Designing a minibinder for the bacterial protein CR990_00020

The target is CR990_00020, a bacterial protein of the UPF0235 family. Its site is a lysine-rich helical surface and the neighbouring loops, and the binder is a 70-residue protein built around two helices. The structures all come from a model, and the effects on binding are computed from them, not measured.

Target sequence: MTGAANADWLEENAEGLVLRIYVQPRASRNAVAGVHDSRLKLRLAAPPVDGAANKMCLKYLAKLLKRPKSDLEIISGASSRNKRIFCRVPDAAARRAAVNGLLDLAGQGRAEHFSGP

Starting binder: HNHNMSKKEQIKFLIQMIILDIDGIIEGFKELKEIIKSPDFSLKKFKKRAKSVVDDIKDLIELIIELINV

Predicted starting complex, target first:
């Protein structure tokens, strides 16, 4: 069984990916920090103001997905730590690669989830 | 919300944003190189991706100006 079959925080469609993100600002560095409340947890080196945290979130996710920033947008939760973000990846092969890359990053966080509280 | 950011915090934030823009621009040029190599080369696809790289460079310049003016 592949570990990529179904993640609570990731929806795939023909246009791209919808990600459910939990943002933790004021971190010393950007990092994927596992899963929090069925959301991919991101630590962000950004002040806790919506504009700054949102810009950092989109830039960091674009790096992780290897997609241009213009392909990402916050579709809900702009003023919340709980965000839904769309990433445009219409090419199916590129989309599968992006999904696998994110699942690998979350698996390191999932290893912590699996090993402890 | 915390509305009182120190100059040091502003600088750290801007540097991180700049680094991410640089990483994104590098990835953009790698993708442009792959478009040129493709047997199904499309000038339209190349120009579209190149325009987004130019937009990233413009954003980078704005961030550097903002950093200088902190």
């Amino acid at each position: 069984m592949t570990g990529a079959a179904n993640a609570d925080w990731l929806e795939e469609n023909a246009e791209g990916l919808v990600l459910r993100i939990y943002v933790q600002p004021r971190a010393s560095r950007n990092a994927v920090a596992g899963v929090h409340d069925s959301r991919l947890k991101l630590r962000l080196a950004a002040p806790p103001v919506d504009g700054a945290a949102n810009k950092m979130c989109l830039k960091y996710l674009a790096k992780l997905l290897k997609r241009p920033k213009s392909d990402l947008e916050i579709i809900s939760g702009a003023s919340s730590r709980n965000k839904r973000i769309f990433c445009r990846v219409p090419d199916a092969a590129a989309r599968r690669a992006a999904v696998n890359g994110l699942l690998d990053l979350a698996g390191q966080g999932r290893a912590e989830h699996f090993s402890g509280p | 919300h915390n509305h009182n950011m120190s100059k040091k915090e502003q600088i750290k934030f801007l540097i991180q944003m700049i680094i991410l823009d640089i990483d994104g621009i590098i990835e953009g040029f790698k993708e442009l190189k792959e478009i040129i190599k493709s047997p199904d080369f499309s000038l339209k696809k190349f120009k579209k991706r190149a325009k987004s790289v130019v937009d990233d460079i413009k954003d980078l310049i704005e961030l550097i100006i903002e950093l200088i003016n902190v």

Initially, the binder's first helix lays Phe13, Met17 and Leu20 against the target. Binder Asp21 and Asp59 form salt bridges with target Lys59 and Lys69, and binder Asp23 with target Lys63. Each mutant is made from the best design so far and compared with it.

The first mutant, M5E with M17L, is less likely to bind, by the model. Binder Leu17 keeps the methionine's contacts with target Lys55, Met56 and Lys59, but Glu5 gives up the loop's hold on target Pro47. That lost nonpolar contact may be the cost, though neither substitution is tested alone.

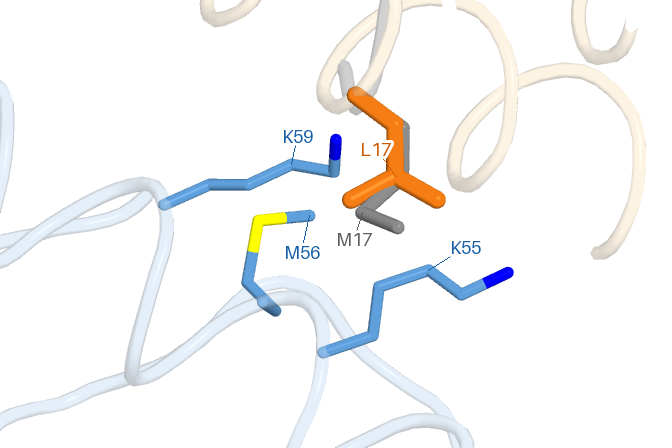
M17L beside target Lys55, Met56 and Lys59, with the old side chain gray, the new one orange and target residues blue. The close-ups each come from a single predicted structure, whose polar contacts are dashed; the text follows the consensus of the predictions, so the two can differ.

L20M is predicted to be severely damaging. Binder Leu20 sat against target Lys59, Tyr60 and Lys63, and with methionine the model cannot place the binder reliably. Both are hydrophobic, so leucine's compact, branched shape probably matters.

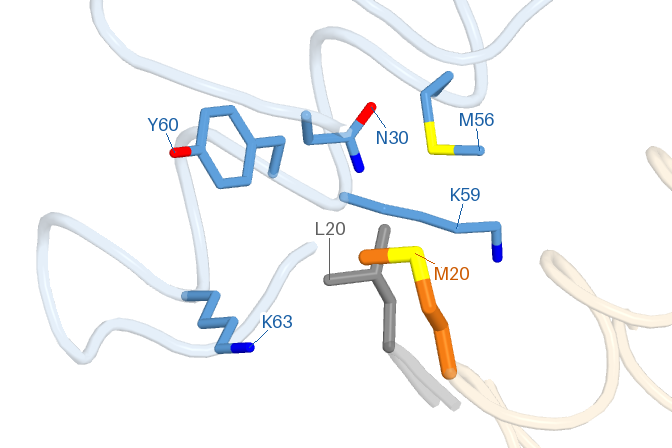
L20M with target Lys59, Tyr60 and Lys63.

Combining D21W and R49Q makes the binder far less likely to bind, by the model, and leaves its position uncertain. Tryptophan cannot make Asp21's salt bridges to target Lys59 and Lys69, and glutamine shortens the side chain that rested on target Pro68. Either could be responsible.

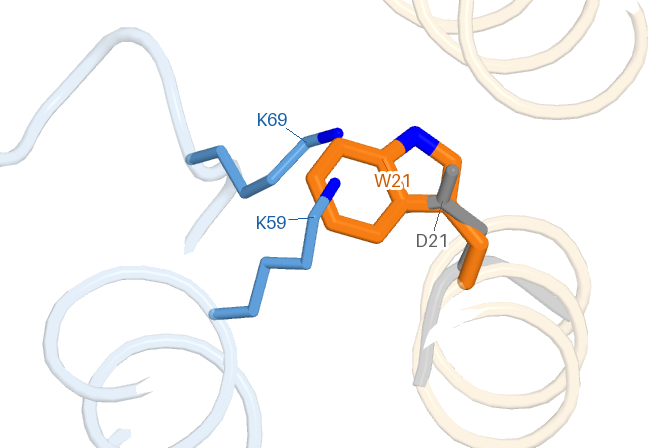
D21W, overlaid on the earlier design's pose, with target Lys59 and Lys69.

For F13Y with D21L, the prediction is heavy damage. No dependable binding arrangement emerges. Tyrosine adds only a hydroxyl to the ring beside target Pro47 and Met56, whereas leucine removes a negative charge next to two target lysines, making it the likelier culprit.

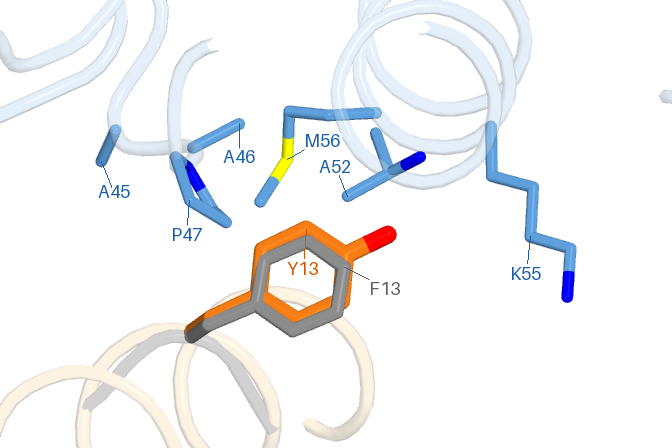
F13Y, overlaid on the earlier design's pose, with target Ala46, Pro47, Ala52 and Met56.

K48Y is predicted to be advantageous. On the binder's second helix, Lys48 had no lasting partner, while Tyr48 hydrogen-bonds to target Asp71. Removing a positive charge near target Arg88 may help too. This mutant becomes the best design so far.

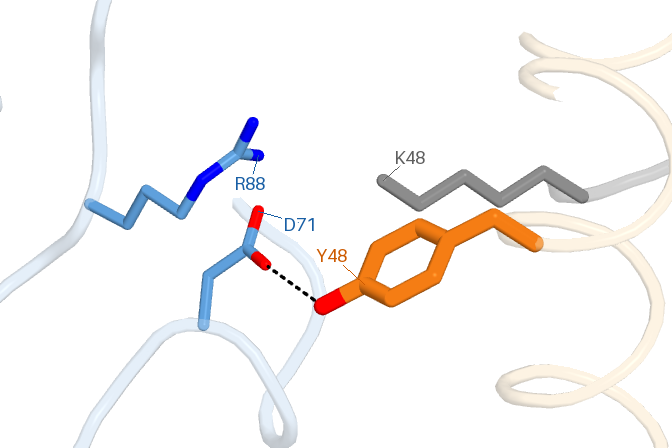
K48Y with target Asp71 and Arg88.

With F13Y and R49D, the binder is much less likely to bind, by the model. Binder Tyr13 retains phenylalanine's contacts, but Asp49 loses target Pro68. Arginine's long side chain can lie against a proline ring, and aspartate is probably too short to do so.

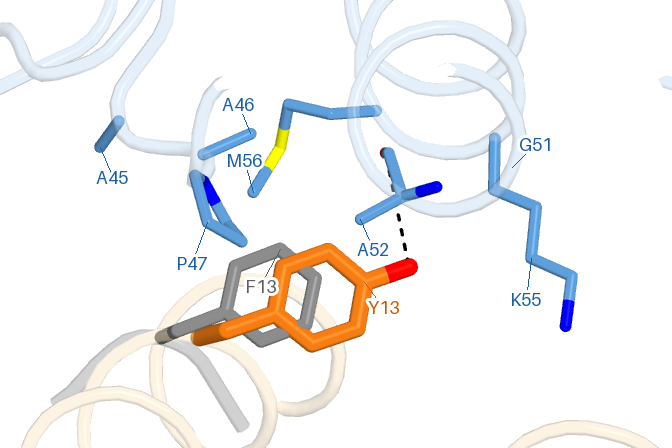
F13Y with target Ala46, Pro47, Ala52 and Met56.

Pairing F13Y with Q16V is predicted to be advantageous. Binder Tyr13 again meets target Ala46, Pro47, Ala52 and Met56. Where Gln16 only grazed the surface, Val16 settles against target Met56, a sensible nonpolar match, although the gain cannot be assigned to one substitution. Both are carried forward. Since tyrosine can be accommodated, its earlier companions, D21L and R49D, look more suspect.

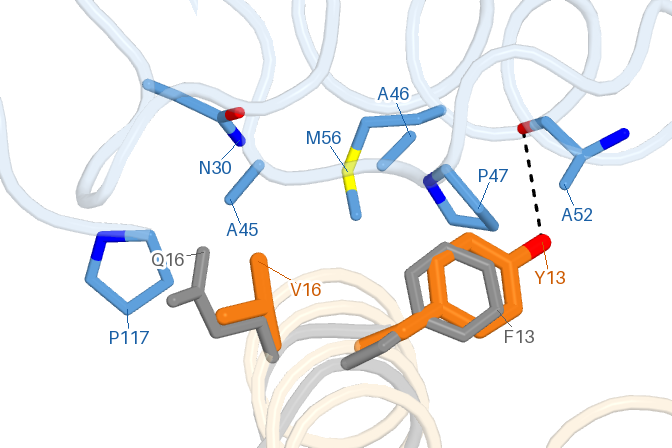
F13Y and Q16V with target Ala45, Pro47, Ala52 and Met56.

Y13F with Y48R is less likely to bind, by the model. Restoring phenylalanine preserves the ring's contacts. Binder Arg48, however, trades the hydrogen bond to target Asp71 for a place near target Arg88, and binder Arg49 now sits close to target Arg67. Repulsion between positive charges is a plausible explanation.

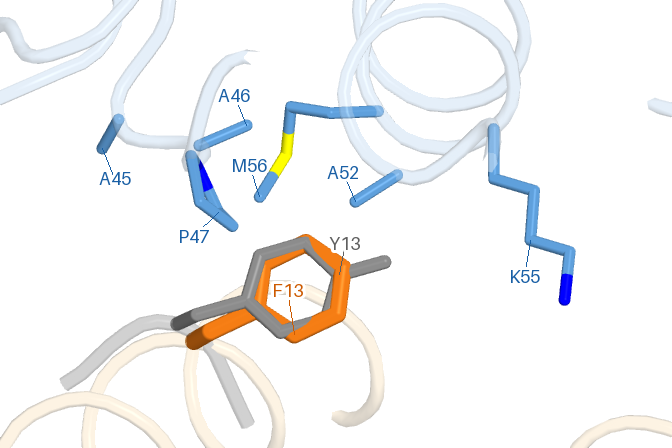
Y13F with target Ala46, Pro47, Ala52 and Met56.

R49K and S52A together are predicted to be very damaging. Binder Lys49 keeps arginine's charge but only skims target Pro68 and Asp71. Binder Ala52, like the serine, just brushes target Pro68 and Ser70. This suggests that arginine's reach and flat end matter beyond its charge.

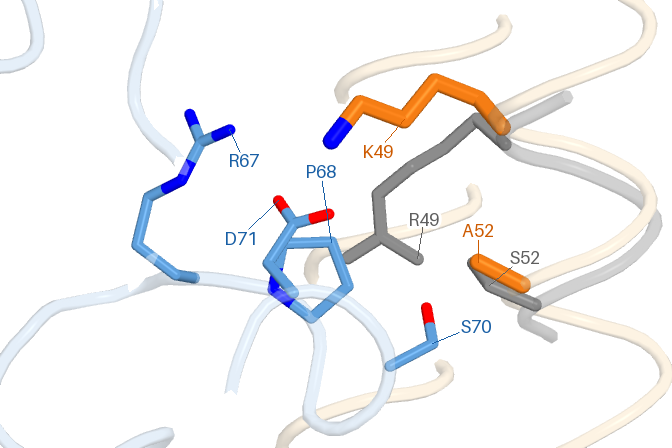
R49K and S52A with target Pro68, Ser70 and Asp71.

The mutant carrying L20F and S52E is far less likely to bind, by the model, which finds no trustworthy placement for it. Phenylalanine may fit poorly where leucine met target Lys59, Tyr60 and Lys63, in keeping with the methionine result. Glutamate could also crowd target Pro68 and Ser70.

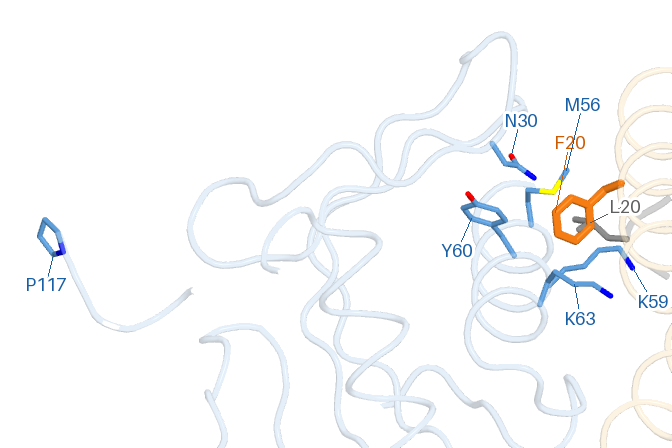
L20F with target Lys59, Tyr60 and Lys63.

For H3D with G24L, the predicted effect is advantageous. Binder position 3 stays clear of the target, but Leu24 reaches target Lys59, Ala62 and Lys63, where glycine offered nothing. Lysine's hydrocarbon stem makes a good partner for leucine. Binder Asp21 also nestles against target Lys59, and Glu27 against target Lys66. The contacts point to Leu24, though it is not isolated, and both substitutions join the best design so far.

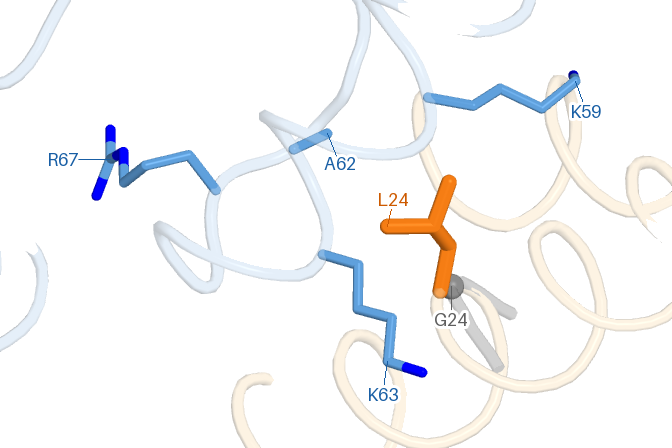
G24L with target Lys59, Ala62 and Lys63.

I36V is predicted to be damaging. Neither side chain has a steady contact with the target from this spot on the binder's first helix, so the contacts do not explain the result.

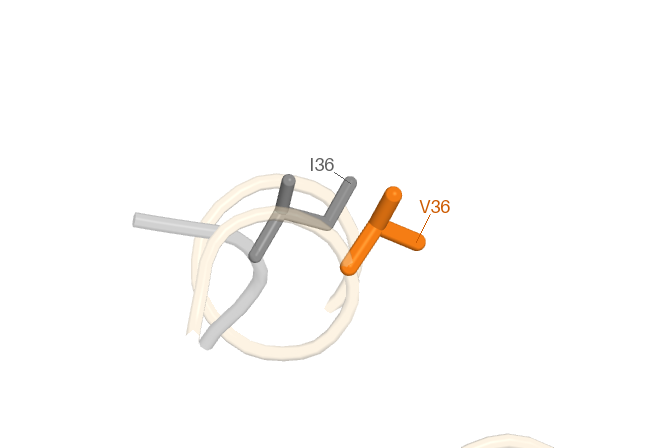
I36V, with no target residue near enough to draw.

M17Y plus R49T leaves the binder much less likely to bind, by the model, and without a convincing orientation. A rigid ring may not fit where methionine lay along target Lys55, Met56 and Lys59, and threonine probably cannot reach target Pro68. Their effects cannot be separated.

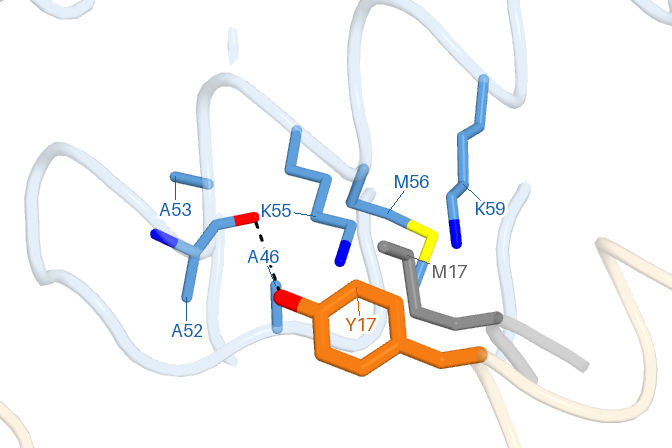
M17Y with target Lys55, Met56 and Lys59.

D23Y with E27Q is predicted to be tolerated. Binder Tyr23 still leans on target Lys63 but loses the salt bridge, and Gln27 lets go of target Lys66. A new contact between binder Lys12 and target Ser28 may compensate. With no clear gain, the substitutions are not kept.

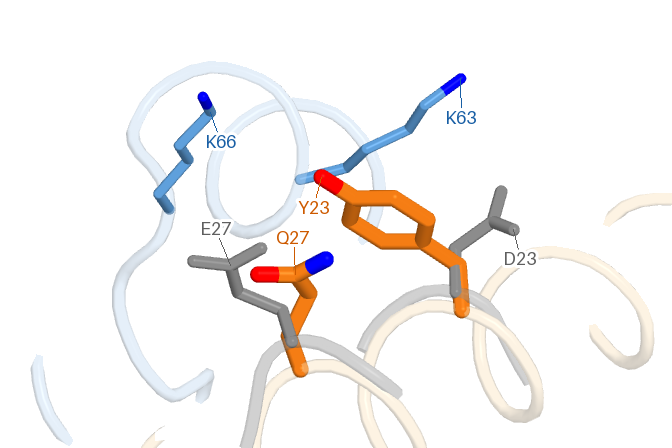
D23Y and E27Q with target Lys63 and Lys66.

After E27H and E31T, the binder is about as likely to bind as before, by the model. Binder His27 takes over the contact with target Lys66, Thr31 loses only a glancing one, and Tyr48 gains a hydrogen bond to target Ser70. This edge of the interface seems permissive, and the best design so far stands.

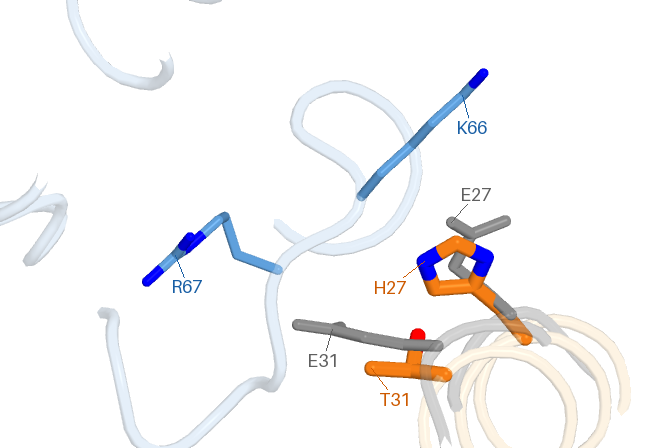
E27H and E31T with target Lys66 and Arg67.

Severe damage is predicted for L24S with R49S. Neither small, polar serine holds the target, so the binder loses Leu24's contacts and Arg49's touch on target Pro68. Binder Asp21 and Glu27 also lose their close fit against target Lys59 and Lys66.

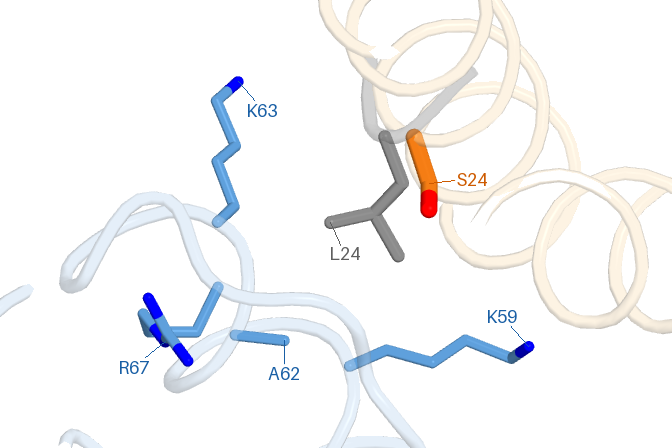
L24S with target Lys59, Ala62 and Lys63.

L24S with Y48E is less likely to bind, by the model. The same losses appear along the binder's first helix, and Glu48 lacks the hydrogen bonds Tyr48 now makes to target Asp71 and Arg88. The setback is smaller than with R49S, suggesting that changing Arg49 costs more than changing Tyr48.

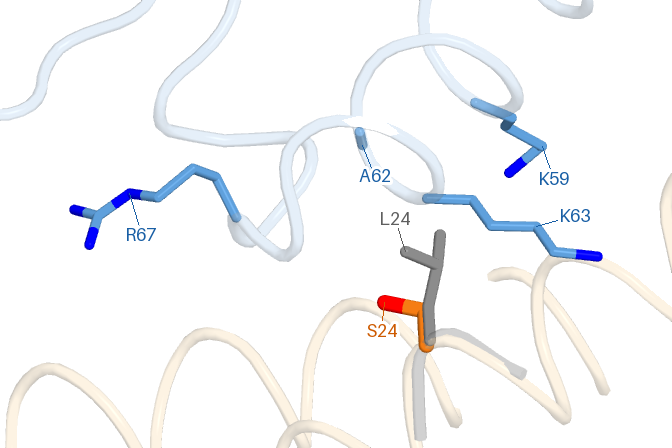
L24S beside target Lys59, Ala62 and Lys63.

E27D and S52A are predicted to be tolerated together, and are not adopted. The shorter binder Asp27 no longer reaches target Lys66, while binder Ala52 rests against target Pro68. That makes R49K the likelier cause of the earlier drop with S52A.

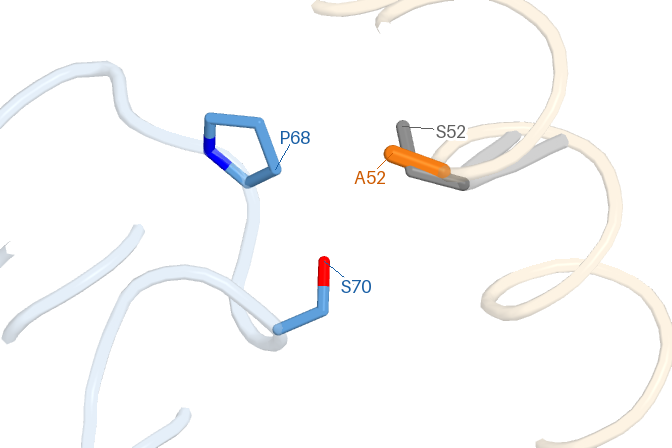
S52A with target Pro68 and Ser70.

The best design overall carries H3D, F13Y, Q16V, G24L and K48Y. By the model, it is far more likely to bind than the starting design, and its interface is predicted with confidence.

Final binder: HNDNMSKKEQIKYLIVMIILDIDLIIEGFKELKEIIKSPDFSLKKFKYRAKSVVDDIKDLIELIIELINV

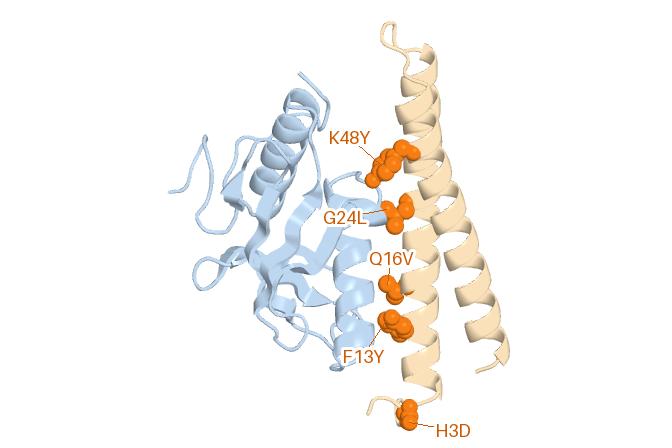
The final complex, with the target pale blue, the binder pale orange and side chains that differ from the start as orange spheres.

The predictions favor a nonpolar stripe along the binder's first helix: an aromatic ring at 13 by target Pro47, valine at 16 and methionine at 17 by target Met56, and leucines at 20 and 24 against the stems of target Lys59 and Lys63. Acidic residues flank it, with binder Asp21 and Asp59 pairing with target Lys59, and Glu9 with target Arg26. On the second helix, they favor Tyr48 for hydrogen bonds to target Asp71 and Arg88, and Arg49 against target Pro68. Binder positions 23, 27 and 31 appear more forgiving.

The predictions argue against replacing binder Leu20, shrinking Leu24, making position 21 hydrophobic or putting a positive charge at 48. Every mutant that altered Arg49 fared far worse as well, although each carried a second substitution.